Sequence variants of a minibinder against citrate lyase subunit gamma

The target was citrate lyase subunit gamma from Synergistales.

Target sequence: MERKDTPNSVTAQSGTLESSDCLVTCSLQDHLEIEYKGPDKADLLRERAEQIVREAVLKYKLKGAYVTIQDNGALAITMRARIETAIERCLGENDHEGR

Starting binder: NISFKRLLKIAEEFEENEPDFKGAAFLLKLLLTGSVEFVKRFLGTSSDTISKKQLLKLMKSPEFVEDYKIFTGGSAEEYLSKIPKFVDKVIEAQ

Predicted starting complex, target first:
């Protein structure tokens, strides 16, 4: 039996919806898809979040991912940590701390 | 060196009482209220204190500059011109 390695069967998350935090979900797939929901009409925050995701995808050498971010005012340092943790969890609890 | 707890208190006081540094203090407050562990991760340290040099590195980082622009509406140039003086005042206040 072939393994369940389709993007839809491996989903992980990191973070919270508390103030100054964000909740990130990640599942692997063959292309990059990003959904961002954040503070009211925050196009600049969306662009920032998408750039962080793109950098993380490159760092972890992903073919693609479906990343959702629900942002309650996270600063970039926080959001990056949550995105990277969610990706690491998607890669299968091998739990290799990234550099 | 200044403890993260003391730094947070100073940021709160500056946000209320230092108009020229309100935006920078606000962002520093938000970061330290959220999680000191993310700051430690960024700086590559396990210490509960931060040096003047580390504080400058944090607040001049591209990430922090971009957050300033987004959350305050100010410019990167305006912000970066203030940061040496802001950090000096923070160190004096400890």
């Amino acid at each position: 039996m072939e393994r369940k390695d389709t993007p839809n069967s491996v989903t992980a998350q990191s973070g919270t919806l508390e103030s100054s935090d964000c909740l990130v979900t990640c599942s692997l797939q063959d292309h990059l898809e990003i959904e961002y929901k954040g503070p009211d009409k925050a196009d600049l925050l969306r662009e920032r979040a998408e750039q962080i995701v793109r950098e993380a995808v490159l760092k972890y050498k992903l073919k693609g991912a479906y990343v959702t971010i629900q942002d309650n005012g996270a600063l970039a340092i926080t959001m990056r940590a949550r995105i990277e943790t969610a990706i690491e969890r998607c890669l299968g609890e091998n739990d290799h701390e990234g550099r | 060196n200044i403890s993260f707890k003391r730094l947070l208190k100073i940021a709160e006081e500056f946000e209320e009482n230092e108009p020229d540094f309100k935006g920078a203090a606000f962002l520093l407050k938000l970061l330290l209220t959220g999680s000191v562990e993310f700051v430690k991760r960024f700086l590559g340290t396990s210490s509960d204190t931060i040096s003047k040099k580390q504080l400058l590195k944090l607040m001049k980082s591209p990430e922090f500059v971009e957050d300033y622009k987004i959350f305050t509406g100010g410019s990167a140039e305006e912000y970066l011109s203030k940061i040496p003086k802001f950090v000096d005042k923070v160190i004096e206040a400890q």

All structures and binding outcomes described here were predicted computationally, and none was measured.

Round 1. G34Y/I70F enlarged binder G34, which had no stable target contact, and I70, which lay against target L45. Introduced into this binder, the pair was a predicted setback for binding. The variant could not be placed reliably on the target. Either ring may have crowded the interface, but their effects were not separated.

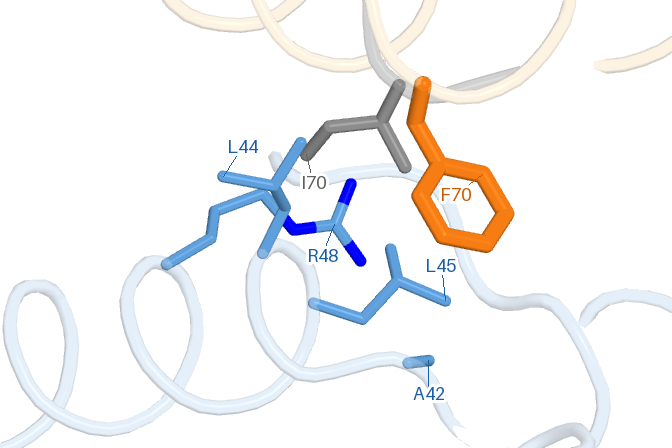
I70F superimposed on the earlier pose near target L44, L45 and R48, with the old side chain gray, the new one orange and target residues blue. Here and below, any dashes link polar atoms that lie close in one sampled model; some don't hold up in repeat predictions, and the text doesn't count them.

Round 2. F71H changed a ring on binder helix 5 that rested on target L75. The model marked this as probably a worse binder. No dependable binding mode emerged. Histidine is smaller and more polar than phenylalanine and plausibly covered the leucine less well.

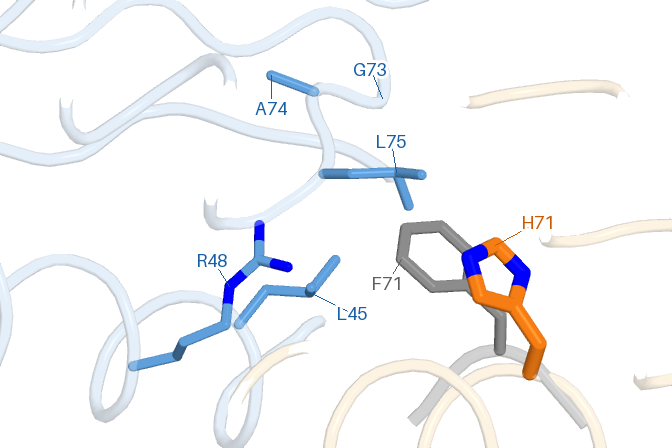
F71H superimposed on the earlier pose near target G73, A74 and L75.

Round 3. R41K altered the arginine on binder helix 3 that formed a salt bridge with target E84. The edit could be regarded as neutral for predicted binding and was not retained. The lysine only grazed target E88, suggesting that the original bridge contributed little here.

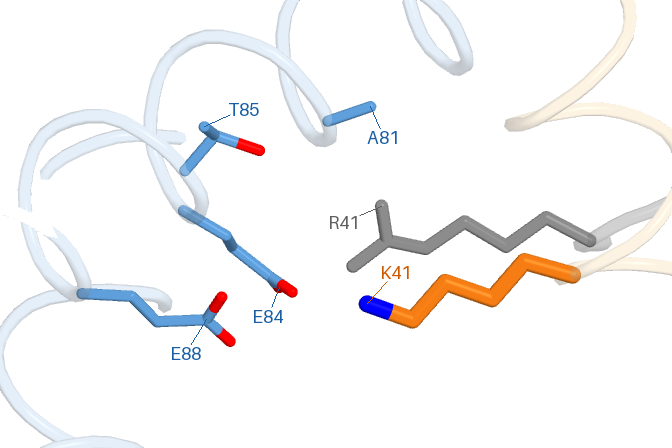
R41K with target A81, E84, T85 and E88.

Round 4. L27K/D67N changed binder L27, which brushed target L75 from helix 2, and D67 on helix 5. The aspartate formed a salt bridge with target R48, contacted L75 and hydrogen-bonded to the A76 backbone. In the prediction, the pair seemed to hurt binding severely. New contacts could not be assigned. Loss of the charge facing R48, a new charge beside nonpolar L75, or both may have been responsible.

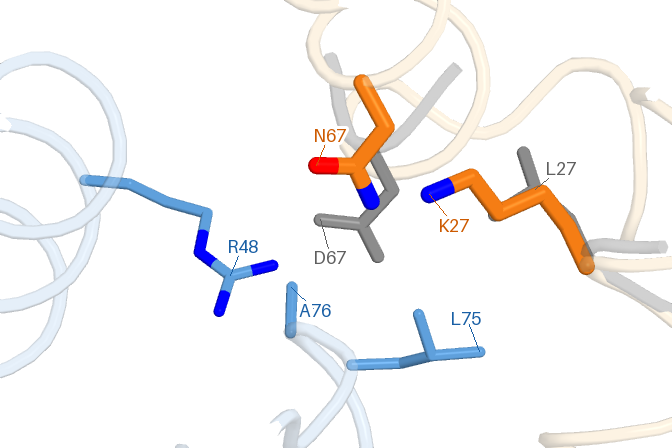
L27K/D67N superimposed on the earlier pose near target R48, L75 and A76.

Round 5. L31R/D67A replaced binder L31, which lay across target L75 and I77, and the aspartate paired with target R48. The variant was predicted to bind far worse. Its placement was uncertain. Charging a hydrophobic contact and deleting the carboxylate were both plausible costs.

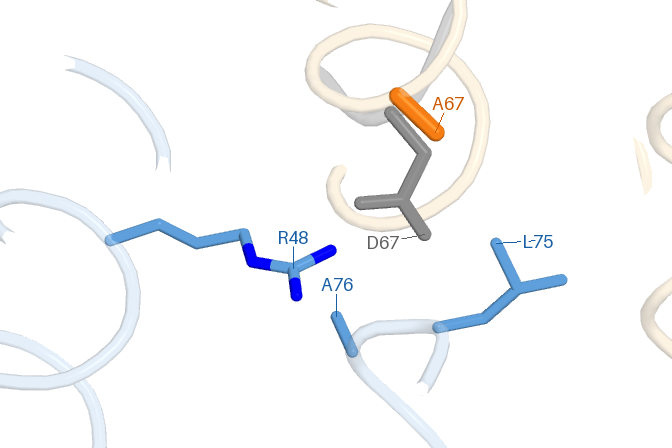
D67A superimposed on the earlier pose near target R48, L75 and A76.

Round 6. D67E added one methylene to the binder acid that engaged target R48, L75 and A76. The modelled complex was likely looser than with the running best, still the starting design. No reliable geometry was obtained. Because charge was conserved, the site appeared sensitive to the carboxylate's reach.

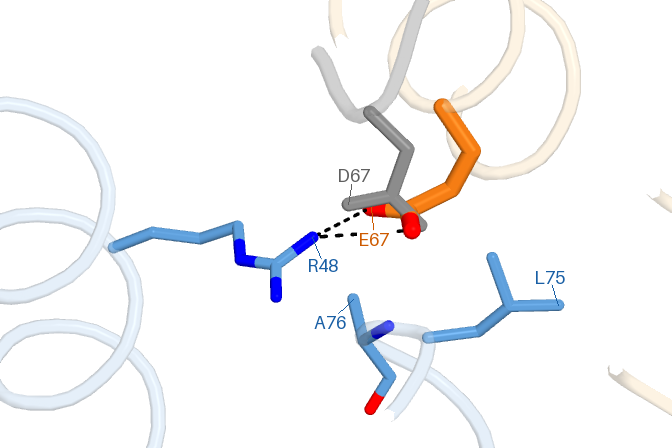
D67E with target R48, L75 and A76.

Round 7. F42W/I70Y enlarged binder F42 on helix 3 and I70 on helix 5, which touched target I77 and L45, respectively. Together, the edits set back computed binding. The model did not settle on an arrangement. One or both sites may have lacked room for a larger side chain.

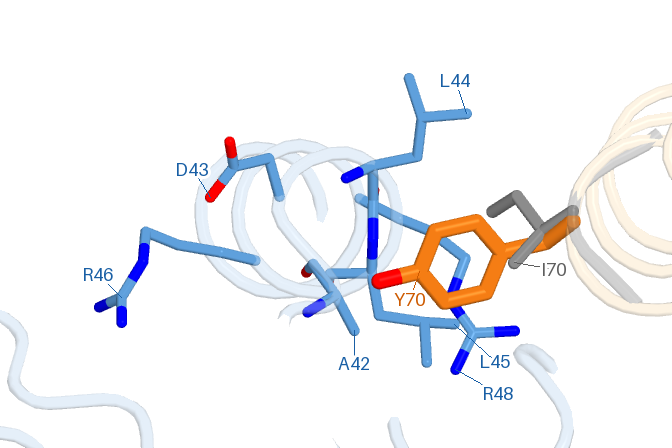
I70Y superimposed on the earlier pose near target L44, L45 and R48.

Round 8. D67Y put an aromatic ring in place of the binder aspartate linking target R48 and the A76 backbone. The prediction indicated a much poorer binder. Its contacts were unresolved, but a bulky, neutral phenol would be unlikely to reproduce both interactions of a compact carboxylate.

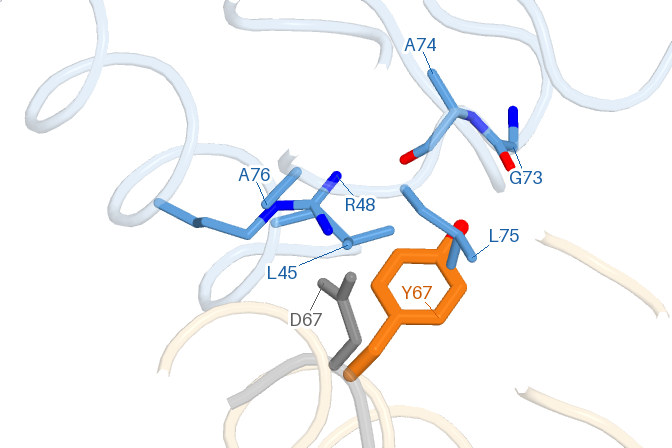
D67Y superimposed on the earlier pose near target R48, L75 and A76.

Round 9. L58Y replaced a leucine on binder helix 4 that only just reached target I77. The edit amounted to a large upgrade in predicted binding and gave a new running best. Binder Y58 and F38 both gained packing against I77, while binder R41 lost its bridge to target E84. Fuller burial of I77 may have explained the gain in this sequence context.

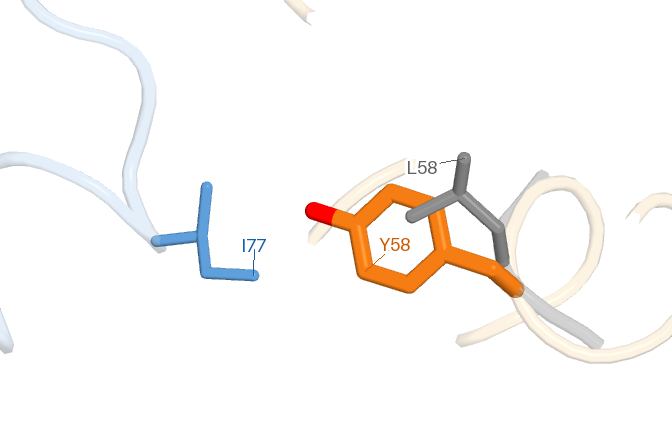
L58Y with target I77.

Round 10. F21I, made in the Y58 design, changed a binder loop residue with no persistent target contact. It appeared to hurt modelled binding. The isoleucine made no steady contact either, so interface contacts did not explain the result.

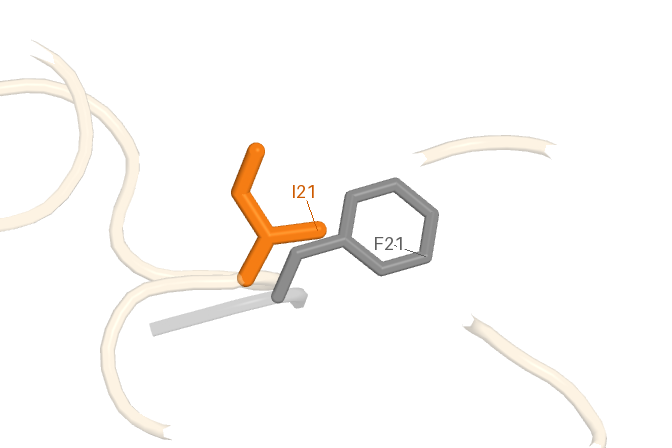
F21I, with no target residue near enough to be drawn.

Round 11. L27F/I70V enlarged binder L27, at the edge of target L75, and shortened binder I70, which contacted target L45 and made a backbone hydrogen bond to target K41. This variant was expected to bind much more weakly than the running best. It had no trustworthy placement. Crowding at position 27 or reduced packing at 70 could have contributed.

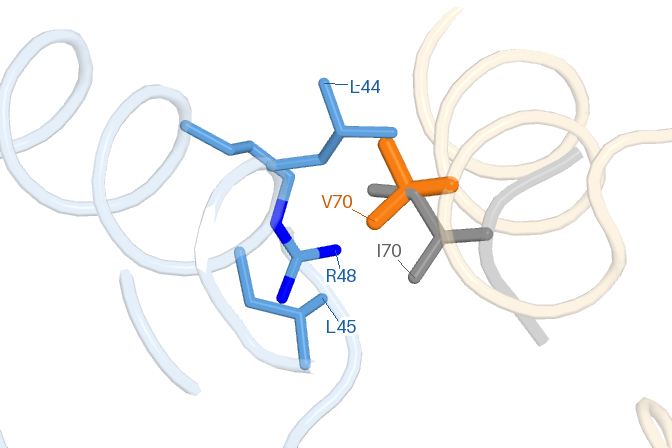
I70V with target L44, L45 and R48.

Round 12. E63Y replaced a glutamate on binder helix 5 that touched target A76 and formed a salt bridge with R80. The complex was predicted to be far looser than with the running best. The tyrosine lay against target A76, I77 and R80, but the bridge was gone and binder F38 lost contact with target T78. The added packing apparently could not replace the charge pair.

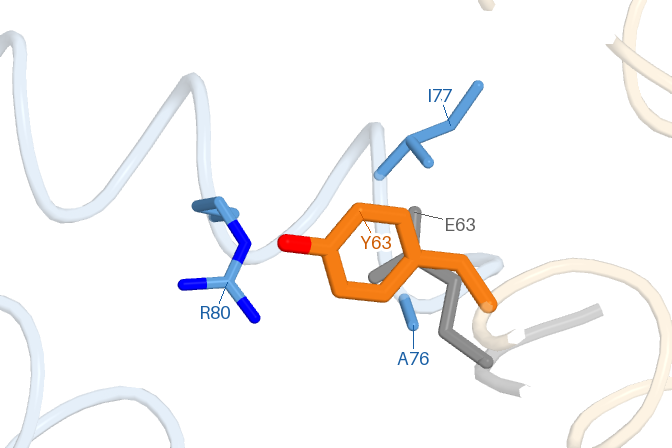
E63Y with target A76, I77 and R80.

Round 13. L30Y/Y58T changed binder L30, which leaned on target L75 from helix 2, and Y58, which covered target I77. Introducing the pair was a major setback for predicted binding. The bound orientation remained uncertain. Excess bulk beside L75 and a short polar residue near I77 were both possible causes.

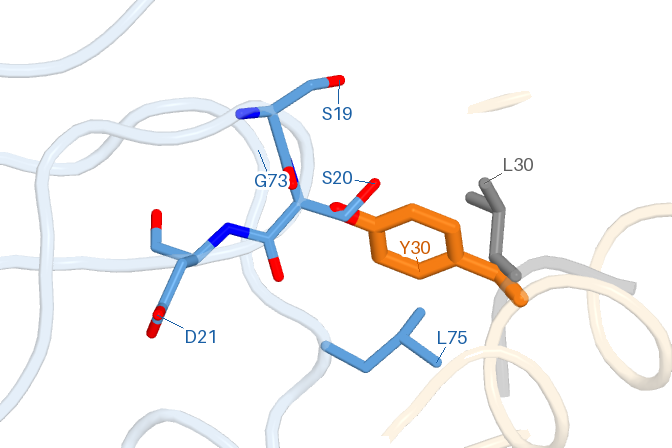
L30Y superimposed on the earlier pose near target S20, G73 and L75.

Round 14. F64Y/D67I altered two residues on binder helix 5: F64, in marginal contact with target L75, and the aspartate that held target R48 and A76. The calculation pointed to a far weaker binder. No new contacts could be established. Carboxylate loss fitted the earlier results at position 67, although a cost from the added hydroxyl could not be excluded.

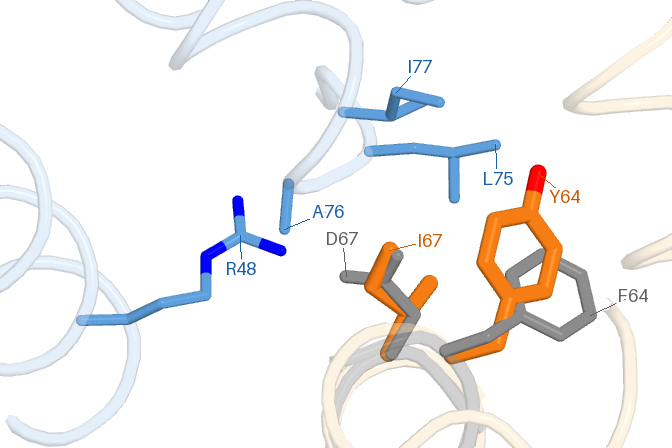
F64Y/D67I superimposed on the earlier pose near target R48, L75, A76 and I77.

Round 15. L30K/F38A replaced binder L30, against target L75, and F38, which spanned target I77, T78 and A81 from helix 3. The pair represented an upgrade in predicted binding and was carried forward. Binder K30 kept the L75 contact and hydrogen-bonded to target S20 and the G73 backbone, while A38 still touched I77. Binder R41 gained a hydrogen bond to target Y60 and packing on A81, though it approached the like-charged K59. Binder S35 lost a hydrogen bond to target T78. Lysine's nonpolar stem and polar tip may have suited the rim of the L75 patch, and alanine may have made room for R41, but neither edit was tested alone.

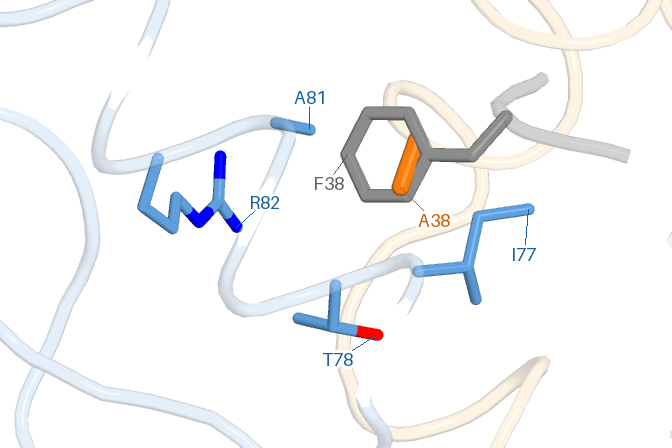
F38A with target I77, T78, A81 and R82.

Round 16. Y58L returned the binder tyrosine lying against target I77 to leucine, now alongside K30 and A38. The edit seemed to help computed binding and was kept. L58 only skimmed I77, but binder L31 gained packing there. Binder K30 also settled against target G73, which binder F71 no longer touched. Given round 9, the preferred residue at 58 probably depended on how the rest of the binder enclosed I77.

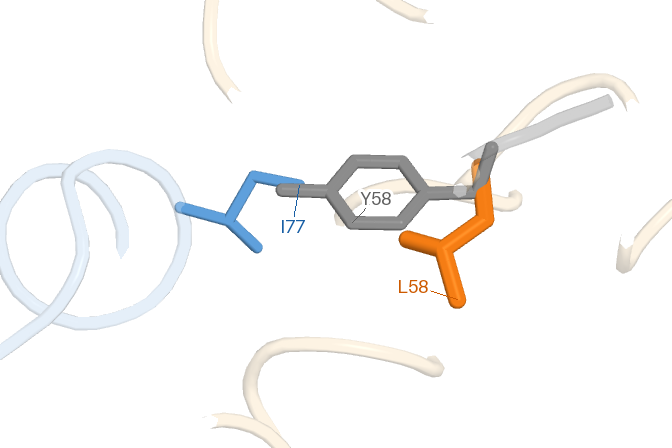
Y58L with target I77.

The best design overall came from round 16. It differed from the start only by L30K/F38A and was predicted to bind far better, with a confidently modelled interface.

Final binder: NISFKRLLKIAEEFEENEPDFKGAAFLLKKLLTGSVEAVKRFLGTSSDTISKKQLLKLMKSPEFVEDYKIFTGGSAEEYLSKIPKFVDKVIEAQ

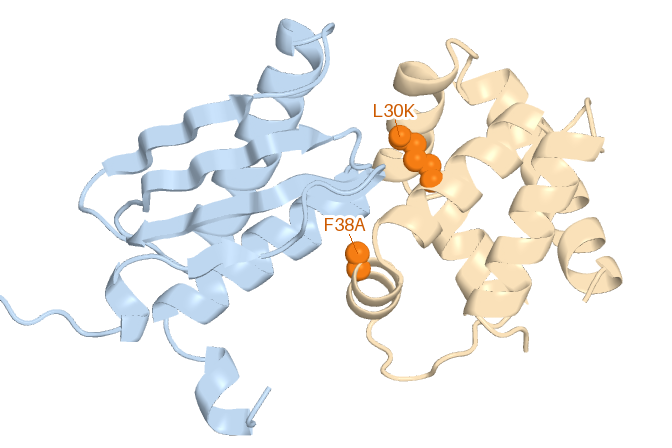
The final complex, with the target pale blue, the binder pale orange and the side chains changed by L30K/F38A as orange spheres.

The predictions favored a nonpolar surface around target L75 and I77. Binder L27, L31, F64 and F71 covered L75, while L31, A38 and F42 met I77, and I70 reached target L44 nearby. Two binder acids flanked this patch: E63, facing target R80, and D67, facing target R48 and the A76 backbone. At 67, even glutamate fell short of aspartate.

Lysine at binder position 30, reaching target S20 and G73, was favored together with alanine at 38. With that pair, leucine was preferred at 58, whereas tyrosine was preferred alongside L30 and F38. Binder R41 finally bridged target E84 and E88, although lysine had served about as well in the starting design.

The predictions disfavored replacing either acid, histidine at binder position 71 and isoleucine at 21. Positive charge at 27 or 31 and added aromatic bulk at 27, 30, 34, 42, 64 or 70 also appeared unfavorable, but that evidence came only from paired edits.